Side-chain changes in a minibinder against the ribonuclease P protein

The target is the protein component of ribonuclease P from Mesomycoplasma hyopneumoniae, part of the enzyme that trims precursor tRNAs. Its binding site combines a helix bearing asparagine and glutamine side chains, a largely hydrophobic strand surface, and several lysines and an arginine.

Target sequence: MQKIRSIKKNWEFQAIINKKNQIVTNYLIFYYVKSDFFEIGISVPKKFANAVKRNYYKRQIKNALYILWKKGEIFLNFRVVLIARKNFLPLSFETKYQKLAKIFKELKRNEK

The starting design is a helical minibinder of 78 residues: DPVKEMQEAYRDMIEAFGDYAEDSIEDLKKEGIDYDGVKRKFDEVVEEFENAKPSEYKAVVEKYYGLFDILEEIQRRN

The predicted pose of the binder on its target:
């Protein structure tokens, strides 16, 4: 099974953010750059949750992304930094999935 | 209220940006790269955020972009 590529280095996150291409919703913020492949980094700010909860929230997001990836909904040539807003974190998994699907759809409209 | 919503979005961005800047500065420290100047600038942005009104959060976001410019320059050189 092919994995979603993850951004690993802190400087890569900041470099993508500094290109200032953003999509802001009530629950999620994407920063993105065009790329030859899809890659994503997940940010749950330390202020919003302790390390155990942040890992739990990141796992929920990764699971939802995997479902979207398998459905072909993440078929994009972008490197993305996903920032979870505070009000996203307590949402049910189903609601988180729907919010993620929506923001990826919006990102797809920027593919040119 | 769209103004209040955008101010809250800026706040959430700032929280994430602070985490990345702090981690990047720590990476410089671990690599033995001179980080004193960028650390001082980071501390100033953190203090500015602590004292900021919601109407000033956008300016703090712009300060973080400036800080990221500095970090990229240091990282490119090293």
């Amino acid at each position: 099974m092919q994995k979603i590529r993850s951004i690993k280095k802190n400087w890569e996150f900041q470099a993508i953010i500094n290109k200032k291409n953003q999509i802001v919703t009530n629950y999620l913020i994407f920063y993105y750059v065009k790329s030859d492949f899809f890659e994503i980094g997940i940010s749950v700010p330390k202020k919003f949750a302790n390390a155990v909860k942040r890992n739990y929230y990141k796992r929920q997001i990764k699971n939802a992304l995997y479902i979207l990836w398998k459905k072909g909904e993440i078929f994009l040539n972008f490197r993305v930094v996903l920032i979870a807003r505070k009000n996203f974190l307590p949402l049910s998994f189903e609601t988180k999935y729907q919010k993620l699907a929506k923001i990826f759809k919006e990102l797809k409209r920027n593919e040119k | 209220d769209p103004v209040k919503e955008m101010q809250e979005a800026y706040r959430d961005m700032i929280e994430a940006f602070g985490d990345y800047a702090e981690d990047s500065i720590e990476d410089l420290k671990k690599e033995g790269i001179d980080y004193d100047g960028v650390k001082r600038k980071f501390d100033e942005v953190v203090e500015e955020f602590e004292n900021a009104k919601p109407s000033e959060y956008k300016a703090v976001v712009e300060k973080y972009y400036g800080l990221f410019d500095i970090l990229e320059e240091i990282q490119r050189r090293n």

All structures and outcomes here come from a model's predictions, and none has been measured. Each variant makes one change to the parent, meaning the best design up to that point.

What happens when the binder's Phe17, in its first helix, is changed to Trp? Predicted affinity falls sharply. Both rings lie against the target's Ile17 and Tyr31, but with Trp the binder's Asp12 and Glu15 lose contact with target Phe48. The larger ring may shift the helix enough to loosen its fit elsewhere.

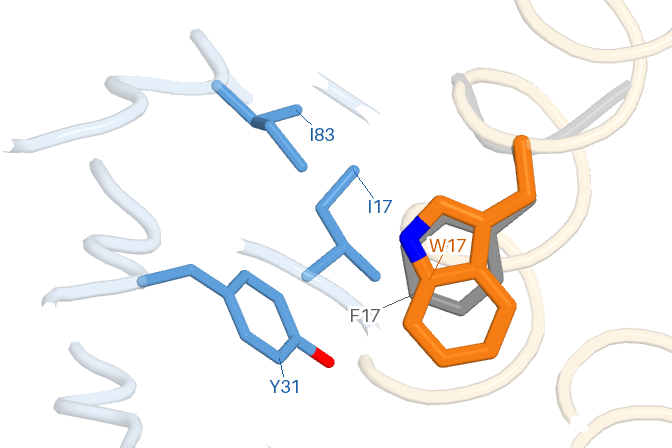
Binder Phe17 to Trp, with the old side chain in gray, the new one in orange, and target Ile17, Tyr31 and Ile83 in blue. Here and below, any dashes link polar atoms that lie close in one sampled model; some don't hold up in repeat predictions, and the text doesn't count them.

How does Tyr65 to Trp, in the binder's third helix, fare? It scores far below the parent. Tyrosine rests against target Lys20 and hydrogen bonds to target Tyr31. The model cannot place the Trp variant reliably, so poor accommodation of the bulkier ring is only a guess.

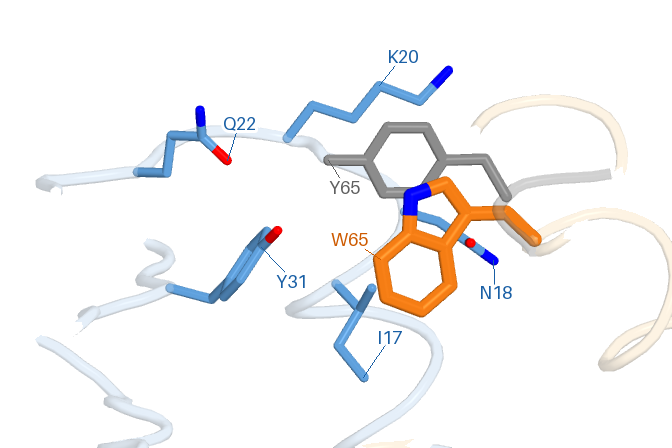
Binder Tyr65 to Trp, near target Ile17, Lys20 and Tyr31.

What does Asp12 to Trp do in the first helix? By the model, the binder becomes much less likely to bind. Aspartate touches the target's Phe48 and Arg85 and forms a salt bridge with the arginine. No dependable pose emerges for the variant, but a large neutral ring cannot supply that charge pairing.

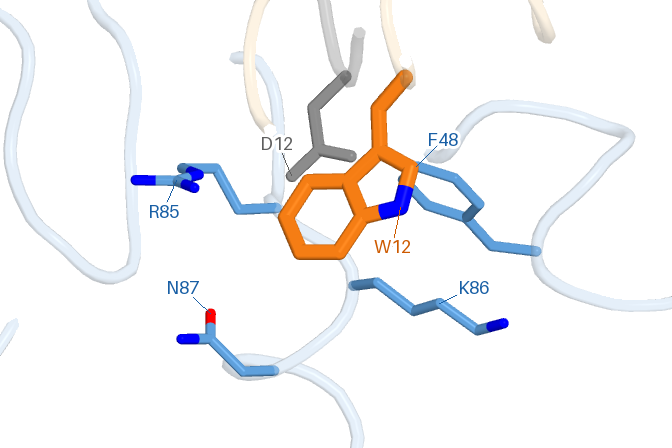
Binder Asp12 to Trp, laid onto the parent's pose beside target Phe48 and Arg85.

What if the binder's Asp19, farther along that helix, becomes Phe? The variant is predicted to bind far more weakly. Aspartate accepts a hydrogen bond from the backbone of target Lys46, whereas phenylalanine can only lean against that residue. The binder's Arg11 also ends up near the like-charged target Lys47. Both effects may contribute.

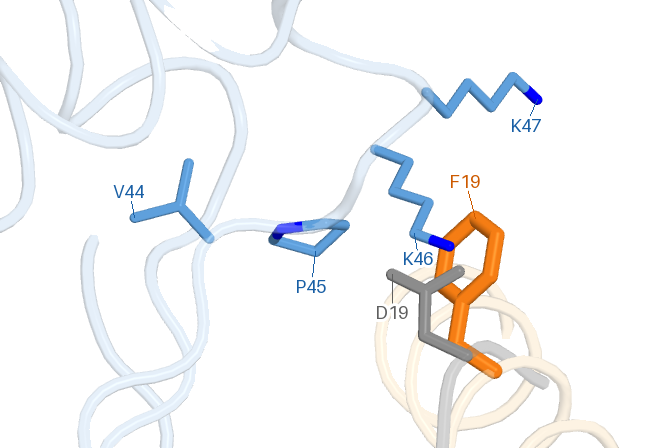
Binder Asp19 to Phe, with target Pro45, Lys46 and Lys47.

How does the binder respond to Glu15 to Tyr, also in the first helix? Predicted affinity rises, and this variant becomes the parent. Either side chain contacts the target's Pro45, Lys47 and Phe48. An aromatic ring probably suits this patch better than a carboxylate, offering a broad face to the proline, the phenyl ring and the lysine's carbon chain. Binder Glu22 also gains a salt bridge to target Lys46.

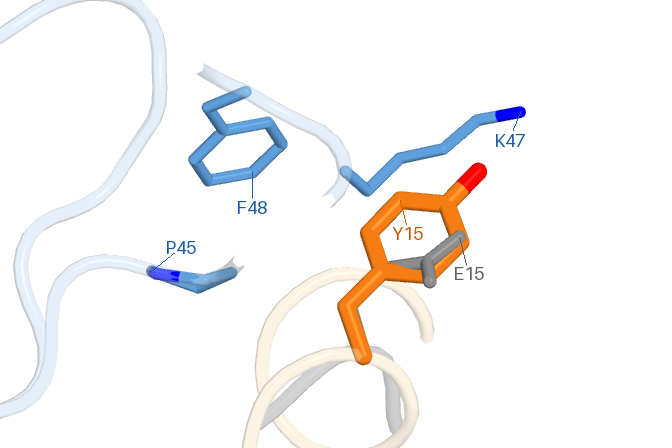
Binder Glu15 to Tyr, with target Pro45, Lys47 and Phe48.

With Tyr15 in place, what comes of changing the binder's nearby Met13 to Ser? The change is predicted to diminish binding. Methionine reaches Ile29 on a target strand, while serine only grazes the target's Ile29, Tyr31 and Ile83. A short polar side chain likely leaves this hydrophobic surface poorly covered.

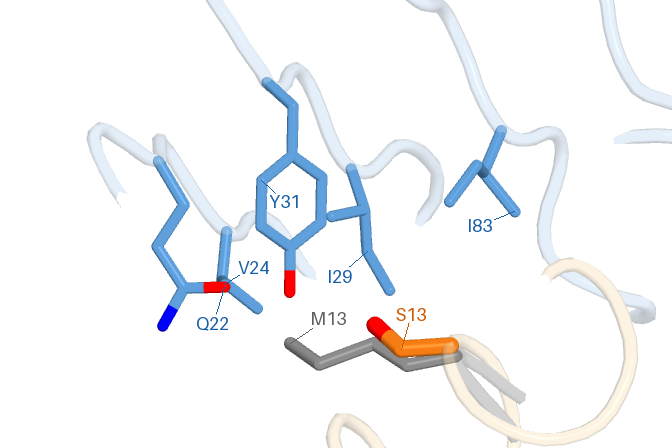
Binder Met13 to Ser, with target Val24, Ile29, Tyr31 and Ile83.

Where does Phe68 to Asp, in the binder's third helix, rank? It scores far below the parent. Phenylalanine lies across Gln14 and Ile17 of the target's helix, whereas aspartate touches Gln14 and Asn18 there. Losing the nonpolar contact with target Ile17 is a plausible cause, and a new salt bridge from binder Glu62 to target Lys20 does not rescue the variant.

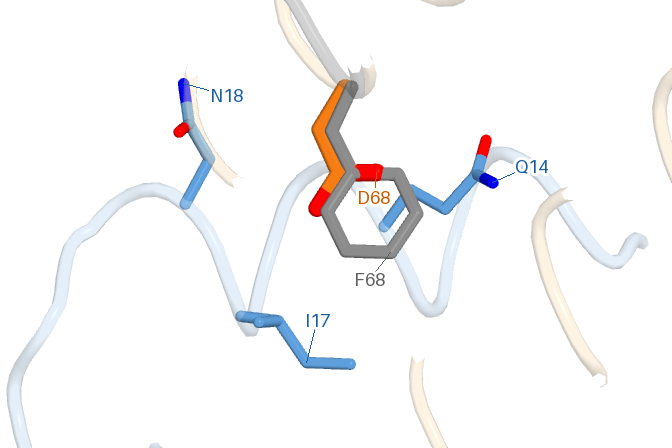
Binder Phe68 to Asp, beside target Gln14, Ile17 and Asn18.

What is the effect of changing the binder's Asp12 to Asn? Predicted affinity drops steeply. Asparagine is about the same size, touches target Phe48 and Arg85, and adds a hydrogen bond to the backbone of target Ala84. It cannot form a salt bridge with Arg85, however. Although binder Glu5 picks one up, the result suggests that the negative charge matters at position 12 itself.

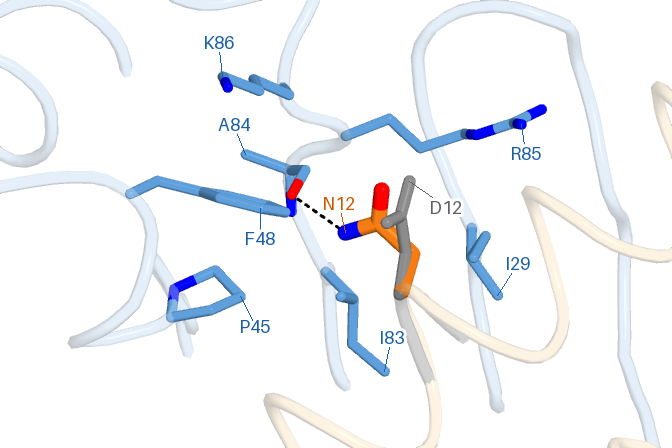
Binder Asp12 to Asn, with target Phe48, Ala84 and Arg85.

And if the binder's Phe68 becomes Arg? The model finds this variant much less likely to bind. Arginine keeps the contact with target Gln14 and hydrogen bonds to the backbone of target Ile17, but gives up the ring's packing against that residue. With either charge faring badly, the position appears to favor a hydrophobic side chain.

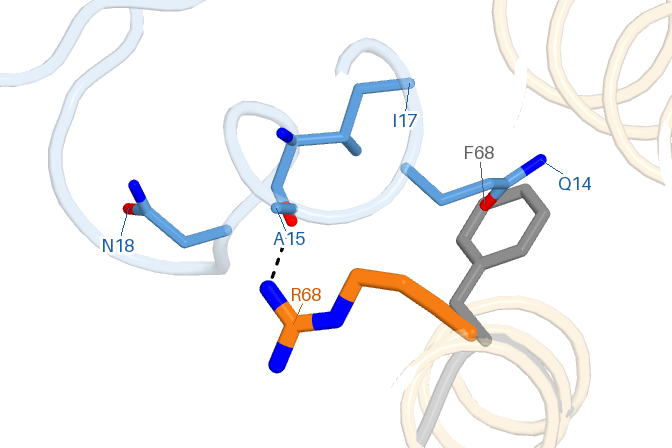
Binder Phe68 to Arg, beside target Gln14, Ile17 and Asn18.

How does Tyr65 to Gln compare with the parent? Predicted binding is about the same, and the binder keeps Tyr65. The ring touches the target's Ile17, Lys20 and Tyr31 and hydrogen bonds to the last. Glutamine lets go of Tyr31 but contacts target Asn18 and Lys20 and hydrogen bonds to the backbone of target Ile17, apparently an even trade.

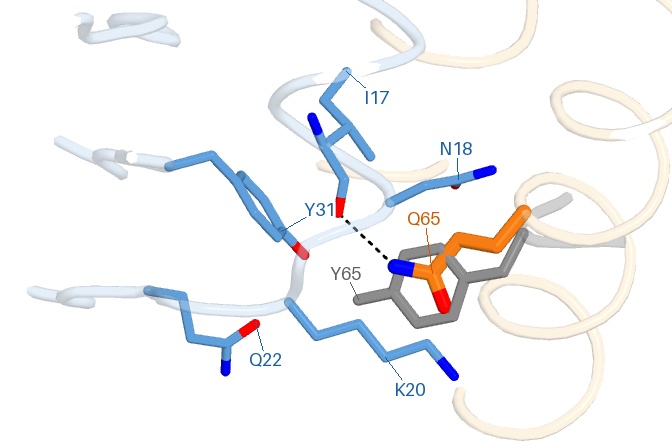
Binder Tyr65 to Gln, with target Ile17, Asn18, Lys20 and Tyr31.

What follows from changing the binder's Phe17 to Tyr? The variant is predicted to bind much more weakly. The ring still meets target Ile17 and Tyr31, and its hydroxyl hydrogen bonds to the latter, but binder Asp27 loses its bond to target Asn10. The hydroxyl may cost more in crowding and lost hydration than its new bond repays.

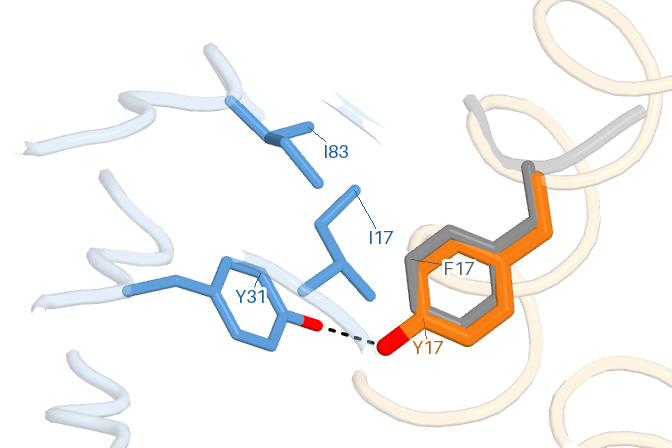
Binder Phe17 to Tyr, with target Ile17, Tyr31 and Ile83.

What about Ala9 to Met, early in the binder's first helix? Predicted affinity falls a long way. Alanine only brushes the target's Val24, Ile29 and Arg85. Methionine makes fuller contact with Val24, but binder Met13 comes away from target Ile29 and binder Tyr65 no longer lies against target Tyr31. The added bulk seems to displace useful neighbors.

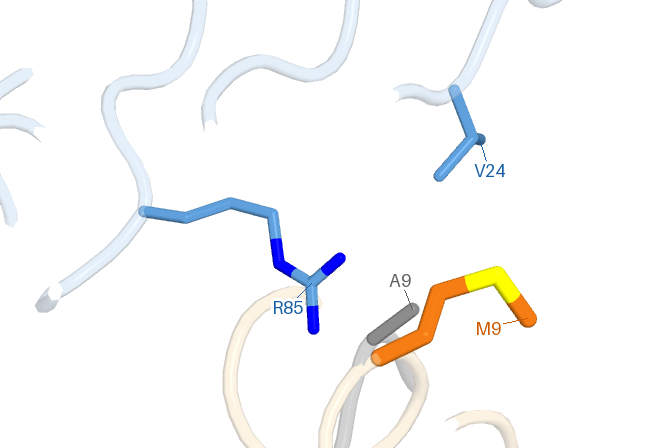
Binder Ala9 to Met, near target Val24 and Arg85.

How does the binder do with Phe17 to Met? It scores level with the parent, which retains Phe17. Methionine holds the contact with target Ile17, though not the one with target Tyr31. Taken with the Trp and Tyr variants, this suggests that the position needs a nonpolar side chain no larger than phenylalanine, aromatic or otherwise.

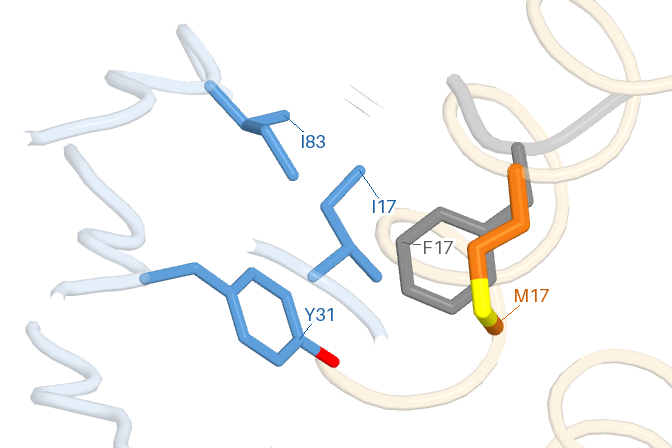
Binder Phe17 to Met, with target Ile17, Tyr31 and Ile83.

What does Asp27 to Glu, late in the binder's first helix, bring? Predicted affinity is essentially unchanged, and Asp27 stays. Both carboxylates hydrogen bond to target Asn10, so this edge of the interface seems to tolerate the extra length.

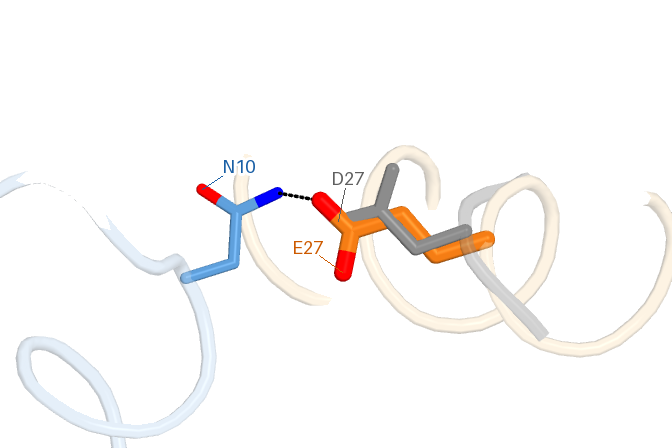
Binder Asp27 to Glu, beside target Asn10.

What happens when the binder's Tyr20, in the first helix, becomes Asn? The variant is predicted to bind more tightly and takes over as the parent. Tyrosine lies against the target's Phe13, Ile17, Ser43 and Val81. Asparagine instead hydrogen bonds to the backbone of target Asn10 and touches target Gln14, while binder Glu72 gains a hydrogen bond to target Asn18. The smaller amide may let the helices settle better, though the contacts alone do not explain why this outweighs the lost packing.

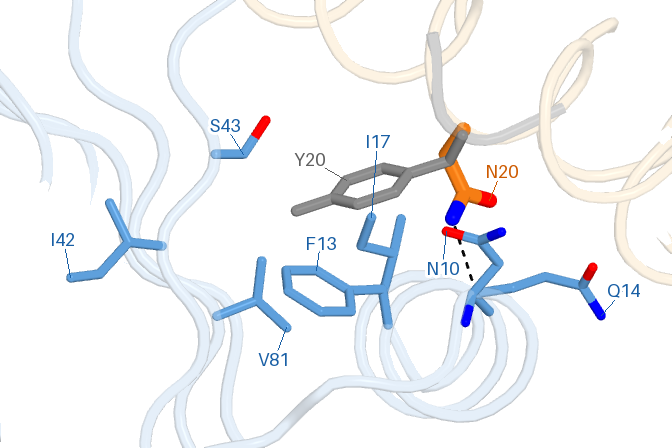
Binder Tyr20 to Asn, with target Asn10, Phe13, Gln14, Ile17, Ser43 and Val81.

With Tyr15 and Asn20 carried forward, how does the binder's Asp12 to Arg turn out? It is far less likely to bind, by the model, and its placement on the target is uncertain. The change removes the salt bridge to target Arg85 and would put a positive charge beside it. Like Trp and Asn here, it points to a need for the acid.

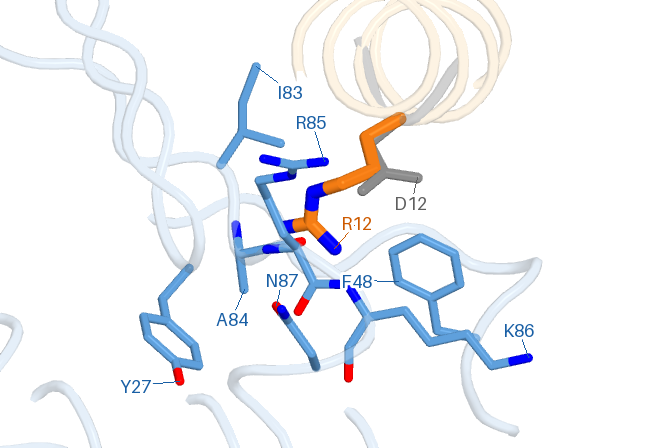
Binder Asp12 to Arg, laid onto the parent's pose near target Phe48, Arg85 and Lys86.

What results from Gln75 to Arg, toward the end of the binder's third helix? Predicted binding holds steady, and the parent keeps Gln75. Glutamine hydrogen bonds to target Gln14, whereas arginine only skims target Trp11. That bond appears dispensable, perhaps because other binder residues also engage the same glutamine.

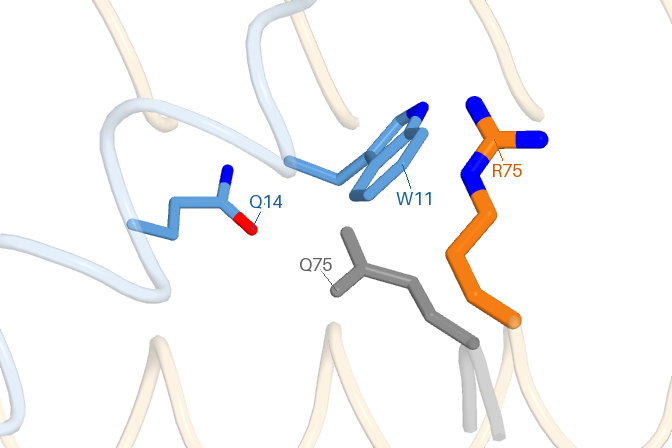
Binder Gln75 to Arg, near target Trp11 and Gln14.

The best design overall carries Glu15 to Tyr and Tyr20 to Asn. It scores far above the starting design, and its interface is predicted with confidence.

Final sequence: DPVKEMQEAYRDMIYAFGDNAEDSIEDLKKEGIDYDGVKRKFDEVVEEFENAKPSEYKAVVEKYYGLFDILEEIQRRN

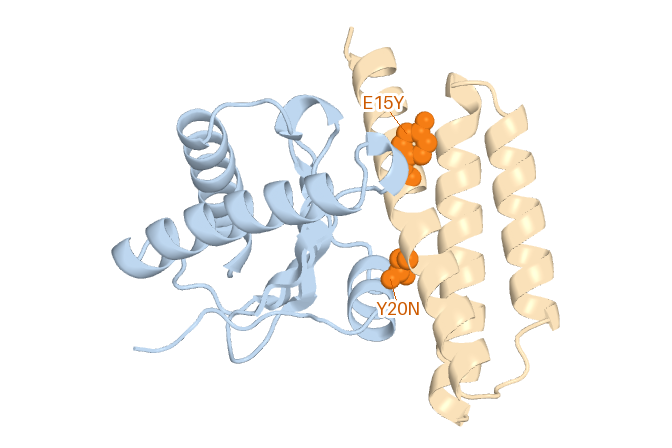
The final complex, with the target in pale blue, the binder in pale orange, and the changed side chains, Tyr15 and Asn20, as orange spheres.

What, then, does this target want from a binder? Along the binder's first helix, the predictions favor an acid at position 12 to pair with target Arg85, and Asp19 to bond with the backbone of target Lys46. They prefer tyrosine to glutamate at position 15, over the target's Pro45, Lys47 and Phe48, and asparagine to tyrosine at position 20, near target Asn10. The hydrophobic part of the interface rests on binder Met13 against target Ile29, with Phe or Met at binder position 17 and Phe at 68 covering target Ile17.

There is some freedom elsewhere in the binder, where Glu27, Gln65 and Arg75 each leave predicted binding about the same. The predictions disfavor extra bulk at positions 9, 17 and 65, a short polar residue at 13, a charge at 68, and loss of the aspartate at 12 or 19. A new hydrogen bond or salt bridge is a poor guide by itself, since several variants gain one and still score far below their parent.